Nanobody side chains against a putative YoeB toxin

The target is a putative mRNA interferase, YoeB, from Bacteroidota. The site is a largely helical face that adjoins the strand at the start of the chain, and the binder is a nanobody of 115 residues.

Target sequence: MSFGFTSQFKKDFKKLKSENSKLSSKVMELLFSIEDCLNRPLEGIGQPELLKGNLARCYSRRINQKHRLIYTYSSKDKIELISCYGHYSDK

Starting nanobody: QVQLQESGGGLVQAGGSLRLSCAASGSISDAWFMTWYRQAPGKQREWVATMSDDGDVVYASSVEGRFTLSRDNAKNTVYLQMNSLKPEDTAVYYCNLFIEGRFYWGQGTQVTVSS

In silico complex, binder last:
Amino acid sequence: MSFGFTSQFKKDFKKLKSENSKLSSKVMELLFSIEDCLNRPLEGIGQPELLKGNLARCYSRRINQKHRLIYTYSSKDKIELISCYGHYSDK
Amino acid sequence: QVQLQESGGGLVQAGGSLRLSCAASGSISDAWFMTWYRQAPGKQREWVATMSDDGDVVYASSVEGRFTLSRDNAKNTVYLQMNSLKPEDTAVYYCNLFIEGRFYWGQGTQVTVSS
């Protein structure tokens, strides 16, 4: 299994680290849980859910009350990390 | 592929110190994260400390002030200095590196702290 990164995810991750470096560590725990739950995408930490609407192929996991990790499966063993700063319903 | 080997674990009395090493078979200079986890019997794996690629380190509150994470890029080795050890620090300690979108894990090293 491998993870790809969007440029948005990289920018977001730096913002999380600047805000509180424990948030960036939480992201790493979420990635470990995603890898550990490869065949069970709605299991693991962070209350994983499958999103709807314009994010319908994306999954979400909670980093904290404010922030979400957004990702998608680009193949059965490859994951694209899309964003990790803020909440997807915010504009 | 990068292989990791932890060492430096053992049996130590409370208040003692240990230094764990995690030797990588390849370069760690491109690692995005270098992390130590621990797992006690019958418990979930617990995050201990993470160093990000810019050298900043974050510690779990249970170990902050007692543990120090460091690296030596020339030796491709990550270290965890553990001071003022307590019985609740007893666990298998795992090194984890996140390099180029992949996680690499060692097999773990046992740390046992007697009272």

Numbering runs sequentially along each chain, not by an antibody scheme. On the target, S2, F3 and F5 lie in the strand, while the helices supply the hydrophobic F9, F13, M28, L31 and F32, the lysines K10, K14 and K17, and several serines. Every structure and every effect on binding here is a model's informed guess, and none has been measured. Each trial makes one replacement in the template, the best design so far.

Q: What does D54E, in the nanobody's CDR2, do to the starting design?

A: Predicted binding is essentially unchanged, and the template stays. D54 forms a salt bridge with target K17. Glutamate has the same charge on a longer arm, but only grazes K17, and the hydrogen bond from binder S52 to that lysine also goes. These particular bonds appear dispensable, at least while the position remains acidic.

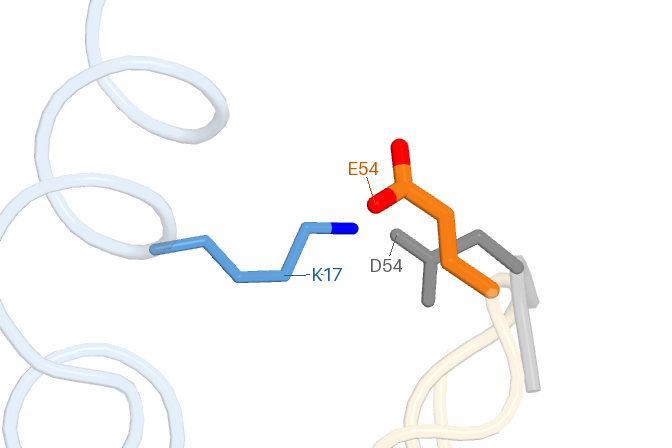
D54E beside target K17, with the old side chain in gray, the new one in orange and the target in blue. The close-ups each come from a single predicted structure, whose polar contacts are dashed; only those that persist from model to model count as bonds in the text.

Q: How does W32Y, in CDR1, fare?

A: It brings a predicted gain and becomes the template. The tryptophan rests against target F5, F9, K10 and F13, and the smaller tyrosine keeps F5 and F13. Elsewhere, binder T35 meets target M28, while binder R45 leaves target F32 and binder F103 leaves target M28 and E35. Lost contacts hardly explain a gain, but the large indole may be more bulk than this position comfortably holds.

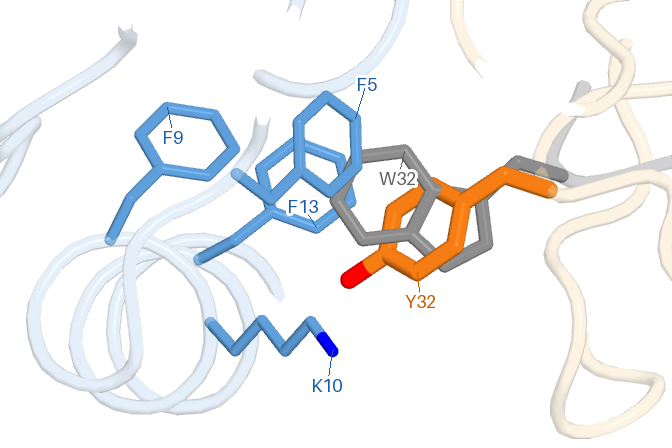
W32Y with target F5, F9, K10 and F13.

Q: And the next residue of CDR1, with F33V?

A: The nanobody is far less likely to bind, by the model, and the replacement is dropped. F33 lies against target F13 and M28, in the hydrophobic middle of the site. With valine the model cannot place the binder with confidence, so there are no new contacts to inspect. Valine may simply be too short to reach this surface.

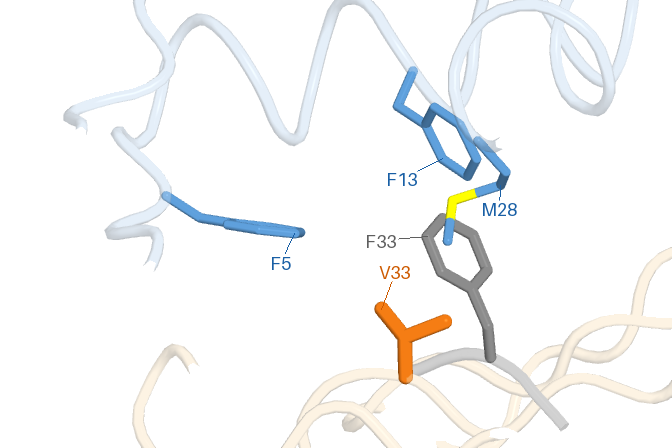
F33V with target F5, F13 and M28.

Q: What follows from F98W, in CDR3?

A: The design ranks worse, so the template keeps F98 for now. The phenylalanine touches target F3 and F5. Tryptophan retains these and extends to M28, L31 and L81, while binder F103 takes over from T35 against target M28. Touching more of the target is no guarantee of a better fit, and the bigger ring plausibly crowds the space between the chains.

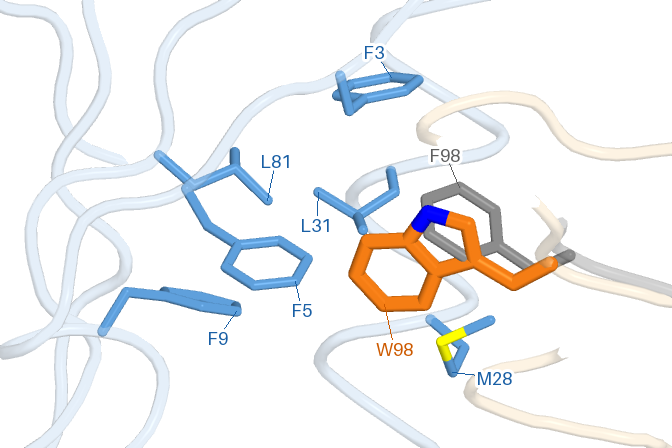
F98W with target F3, F5, F9, M28, L31 and L81.

Q: What about D53W, in CDR2?

A: This design is predicted to bind more tightly and is carried forward. D53 has no consistent partner, whereas tryptophan lies against target F5, K10 and F13. An indole suits such a patch, since it can cover both aromatic rings and the hydrocarbon stem of a lysine. Binder Y32 also gains packing and a hydrogen bond with target K10, and binder F103 replaces T35 at target M28. The benefit probably comes from putting an idle position to work.

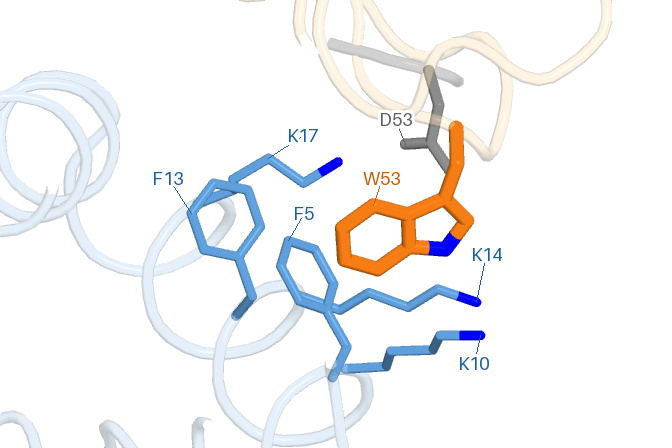
D53W with target F5, K10, F13, K14 and K17.

Q: Back in CDR3, how does F98L compare?

A: Predicted binding is stronger, and leucine joins the template. It gives up the phenylalanine's contact with target F3 and keeps the one with F5. Read alongside the tryptophan result, this suggests a tight space that prefers a modest, flexible hydrophobic side chain to a broad ring.

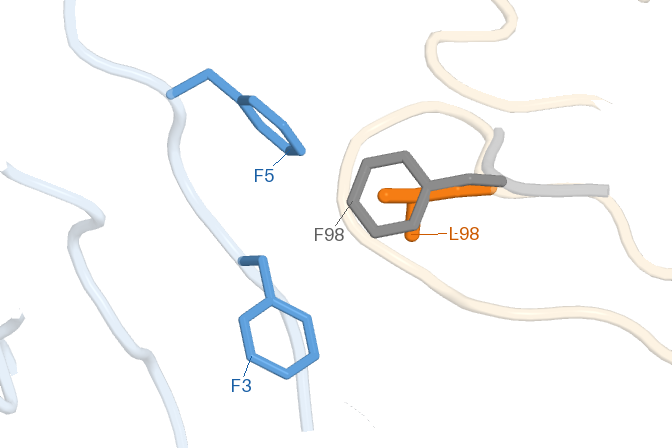
F98L with target F3 and F5.

Q: What happens with its CDR3 neighbor, I99M?

A: The result is a predicted loss, and I99 stays. Neither side chain makes steady contact with the target, and the only addition is a hydrogen bond from binder R102 to the backbone of target M1. The contacts do not explain the loss. One possibility is that the branched isoleucine helps hold the loop in shape.

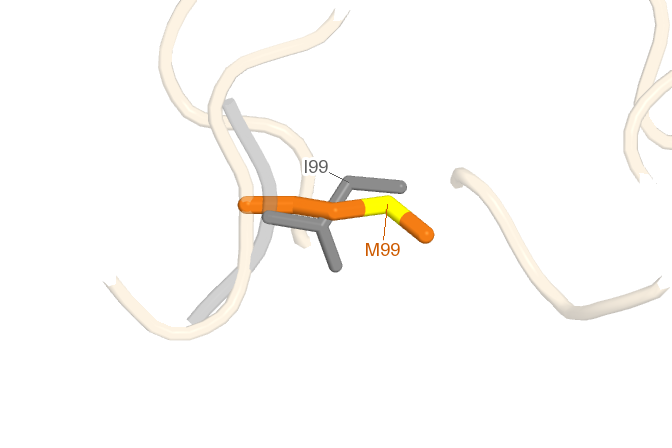
I99M, with no target residue near enough to be drawn.

Q: Returning to CDR1, what does Y32G do?

A: The model finds this nanobody more likely to bind, and it becomes the template. Tyrosine now sits against target F5 and K10, while glycine only brushes F5. Meanwhile, binder W53 extends its reach to target F9. Removing the side chain may let W53 settle into the patch that position 32 once covered. Glycine is tried only with W53 present, so its advantage may depend on that partner.

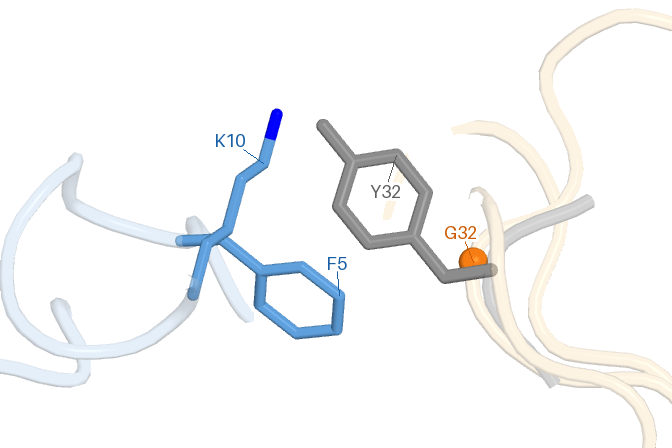
Y32G with target F5 and K10.

Q: How does the model judge F33W, in CDR1?

A: Predicted binding is much weaker, and F33 is retained. Tryptophan keeps the ring's current contacts with target F5, F13 and M28 and adds L31. Binder T35 and Y37 arrive at target M28, but binder F103 leaves it, and binder D54 loses its packing against target K14. These shifts suggest that an oversized ring in the center disturbs the fit around it.

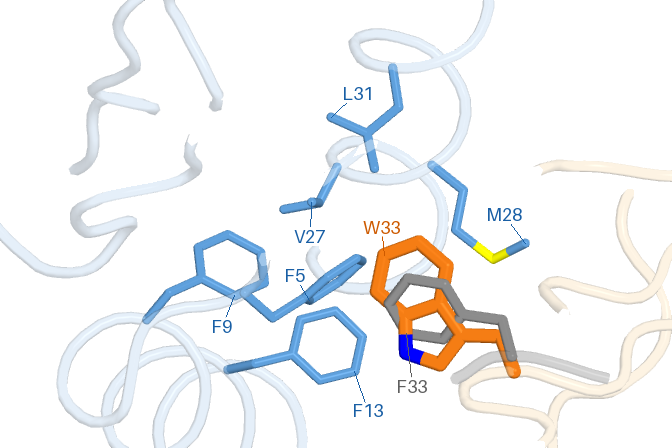
F33W with target F5, F9, F13, V27, M28 and L31.

Q: What comes of Y59S, at the end of CDR2?

A: The design ranks about level with the template, which keeps its tyrosine. Both side chains make only glancing contact with target S21. The position lies at the rim of the interface, where the ring seems to contribute little.

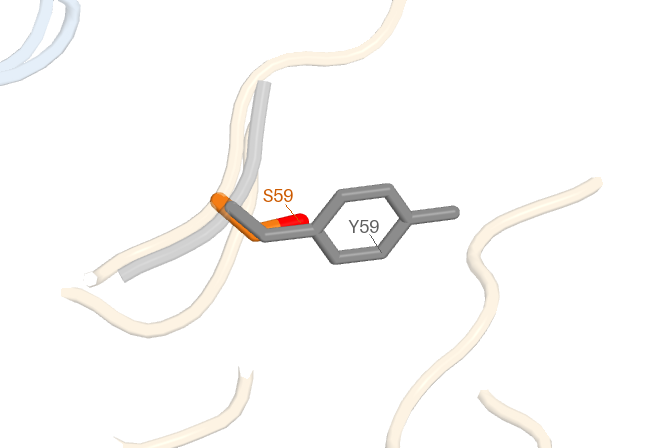
Y59S, with no target residue close enough to be shown.

Q: And N96W, at the base of CDR3?

A: It causes a large predicted loss and is set aside. Asparagine and tryptophan both lie against target F32, so the extra bulk finds no new partner, and binder R102 loses touch with target S2. That small change does not account for so large a drop. Perhaps an indole here displaces the loop or the neighboring side chains.

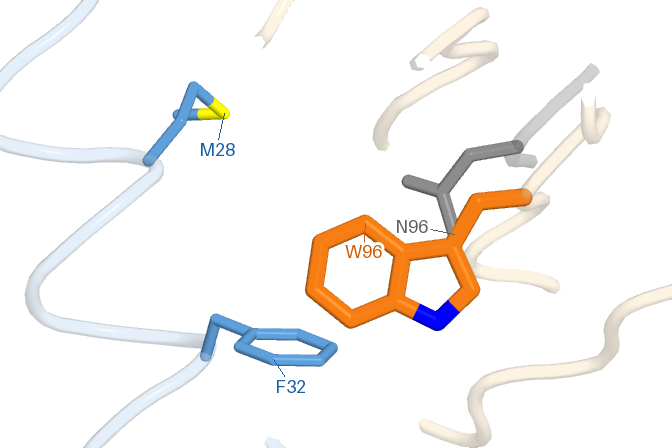
N96W with target M28 and F32.

Q: What is the effect of G101D, near the tip of CDR3?

A: The design ranks far worse and is not kept. G101 makes a backbone-to-backbone hydrogen bond with target F3, at the edge of the strand. With aspartate, no reliable bound arrangement emerges. Glycine permits close approach and backbone angles that other residues find costly, and the loop may need either here.

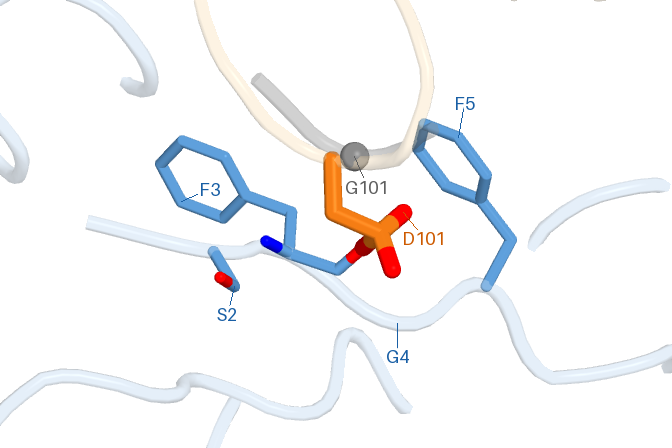
G101D with target S2, F3, G4 and F5.

Q: In CDR2 again, where does D54W lead?

A: The nanobody is predicted to bind far more weakly, so D54 remains. The aspartate packs against target K14 and pairs with K17. Tryptophan abandons both for F5, K10 and F13, the patch used by binder W53, which loses F5 and F9. Binder S52 also loses its hydrogen bond to target K17. New contacts from binder V57, V58 and F103, to target K17, S24 and E35 respectively, do not compensate. Since glutamate loses the salt bridge without penalty in an earlier template, the likelier problems are competition between the tryptophans and removal of the negative charge.

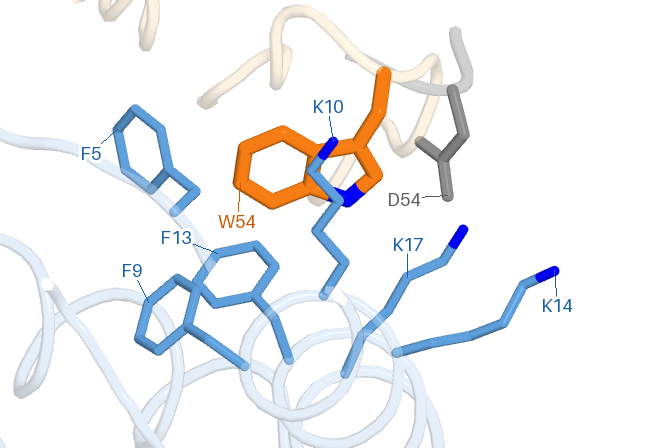
D54W with target F5, F9, K10, F13, K14 and K17.

Q: What does F33I make of the CDR1 position?

A: There is no clear predicted gain or loss, and the template keeps F33. Isoleucine holds on to target M28 but lets go of F5 and F13. Binder S52 now meets target F13, the backbone of binder D56 hydrogen-bonds to target K17, and binder R102 bonds to the backbone of target M1. These additions may offset the losses. An aromatic ring thus seems optional, and size may matter more, although valine is tried in an earlier template and the comparison is imperfect.

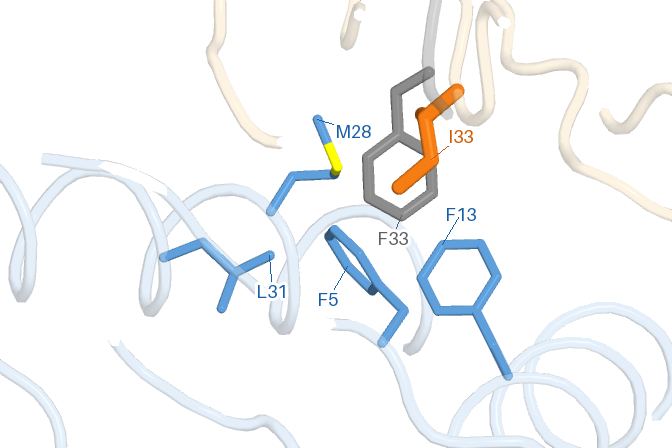
F33I with target F5, F13, M28 and L31.

Q: How about R102I, in CDR3?

A: Predicted binding holds steady, and arginine stays. Either side chain rests against target S2. This contact apparently needs no positive charge, and a hydrocarbon surface serves about as well.

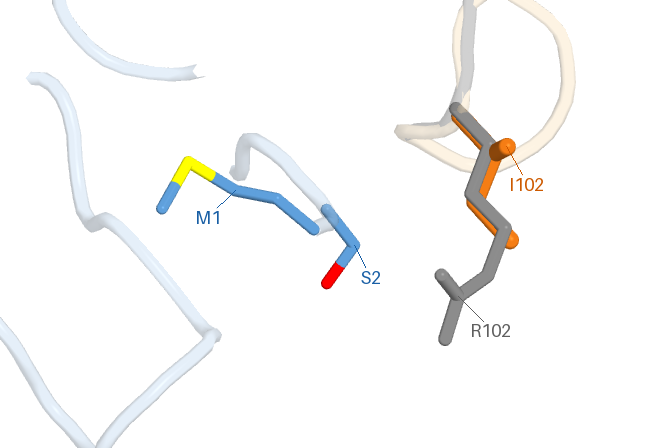
R102I with target M1 and S2.

Q: What does G101E do in the same loop?

A: It is much less likely to bind, by the model, and glycine is kept. Glutamate preserves the backbone hydrogen bond to target F3 and adds packing against S2 and F3, but binder W53 loses target F9 and binder R102 loses target S2. Keeping the hydrogen bond is evidently not enough. Both replacements at this position are acidic, so the cost could come from charge, bulk or lost backbone freedom.

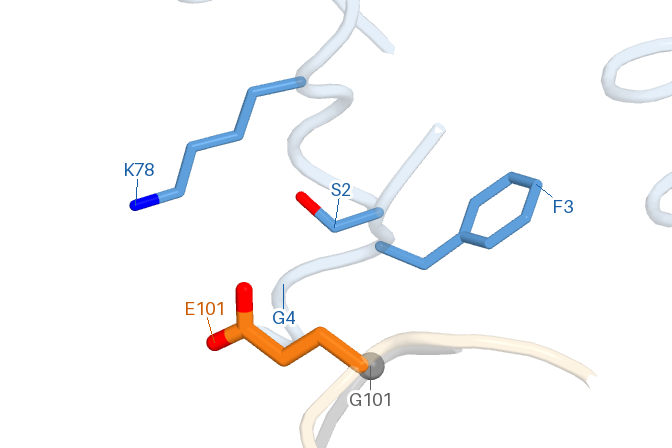
G101E with target S2, F3, G4 and K78.

The best design overall is W32G+D53W+F98L relative to the start. It shows a large predicted gain, and its interface is modelled with confidence.

Final nanobody: QVQLQESGGGLVQAGGSLRLSCAASGSISDAGFMTWYRQAPGKQREWVATMSWDGDVVYASSVEGRFTLSRDNAKNTVYLQMNSLKPEDTAVYYCNLLIEGRFYWGQGTQVTVSS

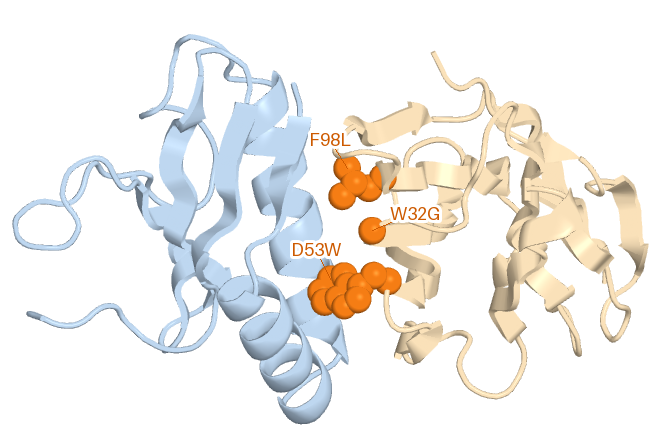
The whole final complex, with the target in pale blue, the binder in pale orange and the side chains that differ from the start as orange spheres.

The predictions favor well-fitted hydrophobic cover for this target's phenylalanine-rich face. They prefer tryptophan at binder position 53, over target F5, F9, K10 and F13, with glycine at 32 apparently leaving it room. Position 33 suits phenylalanine or isoleucine against target M28, and position 98 suits leucine against target F5. Binder F103 covers target F3, M28, L31 and F32, binder Y37, N96 and W105 also meet F32, and binder W47 rests on target S25, though of these only N96 is ever varied.

At the edges, the predictions favor glycine at binder position 101, beside the target's strand, an acidic residue at 54, near target K17, and isoleucine over methionine at 99. Positions 59 and 102 tolerate the changes tried. They argue against valine at 33, acids at 101, and tryptophan at 32, 33, 54, 96 or 98: added bulk is expected to help where there is open surface to cover, and to hurt where the space is already occupied.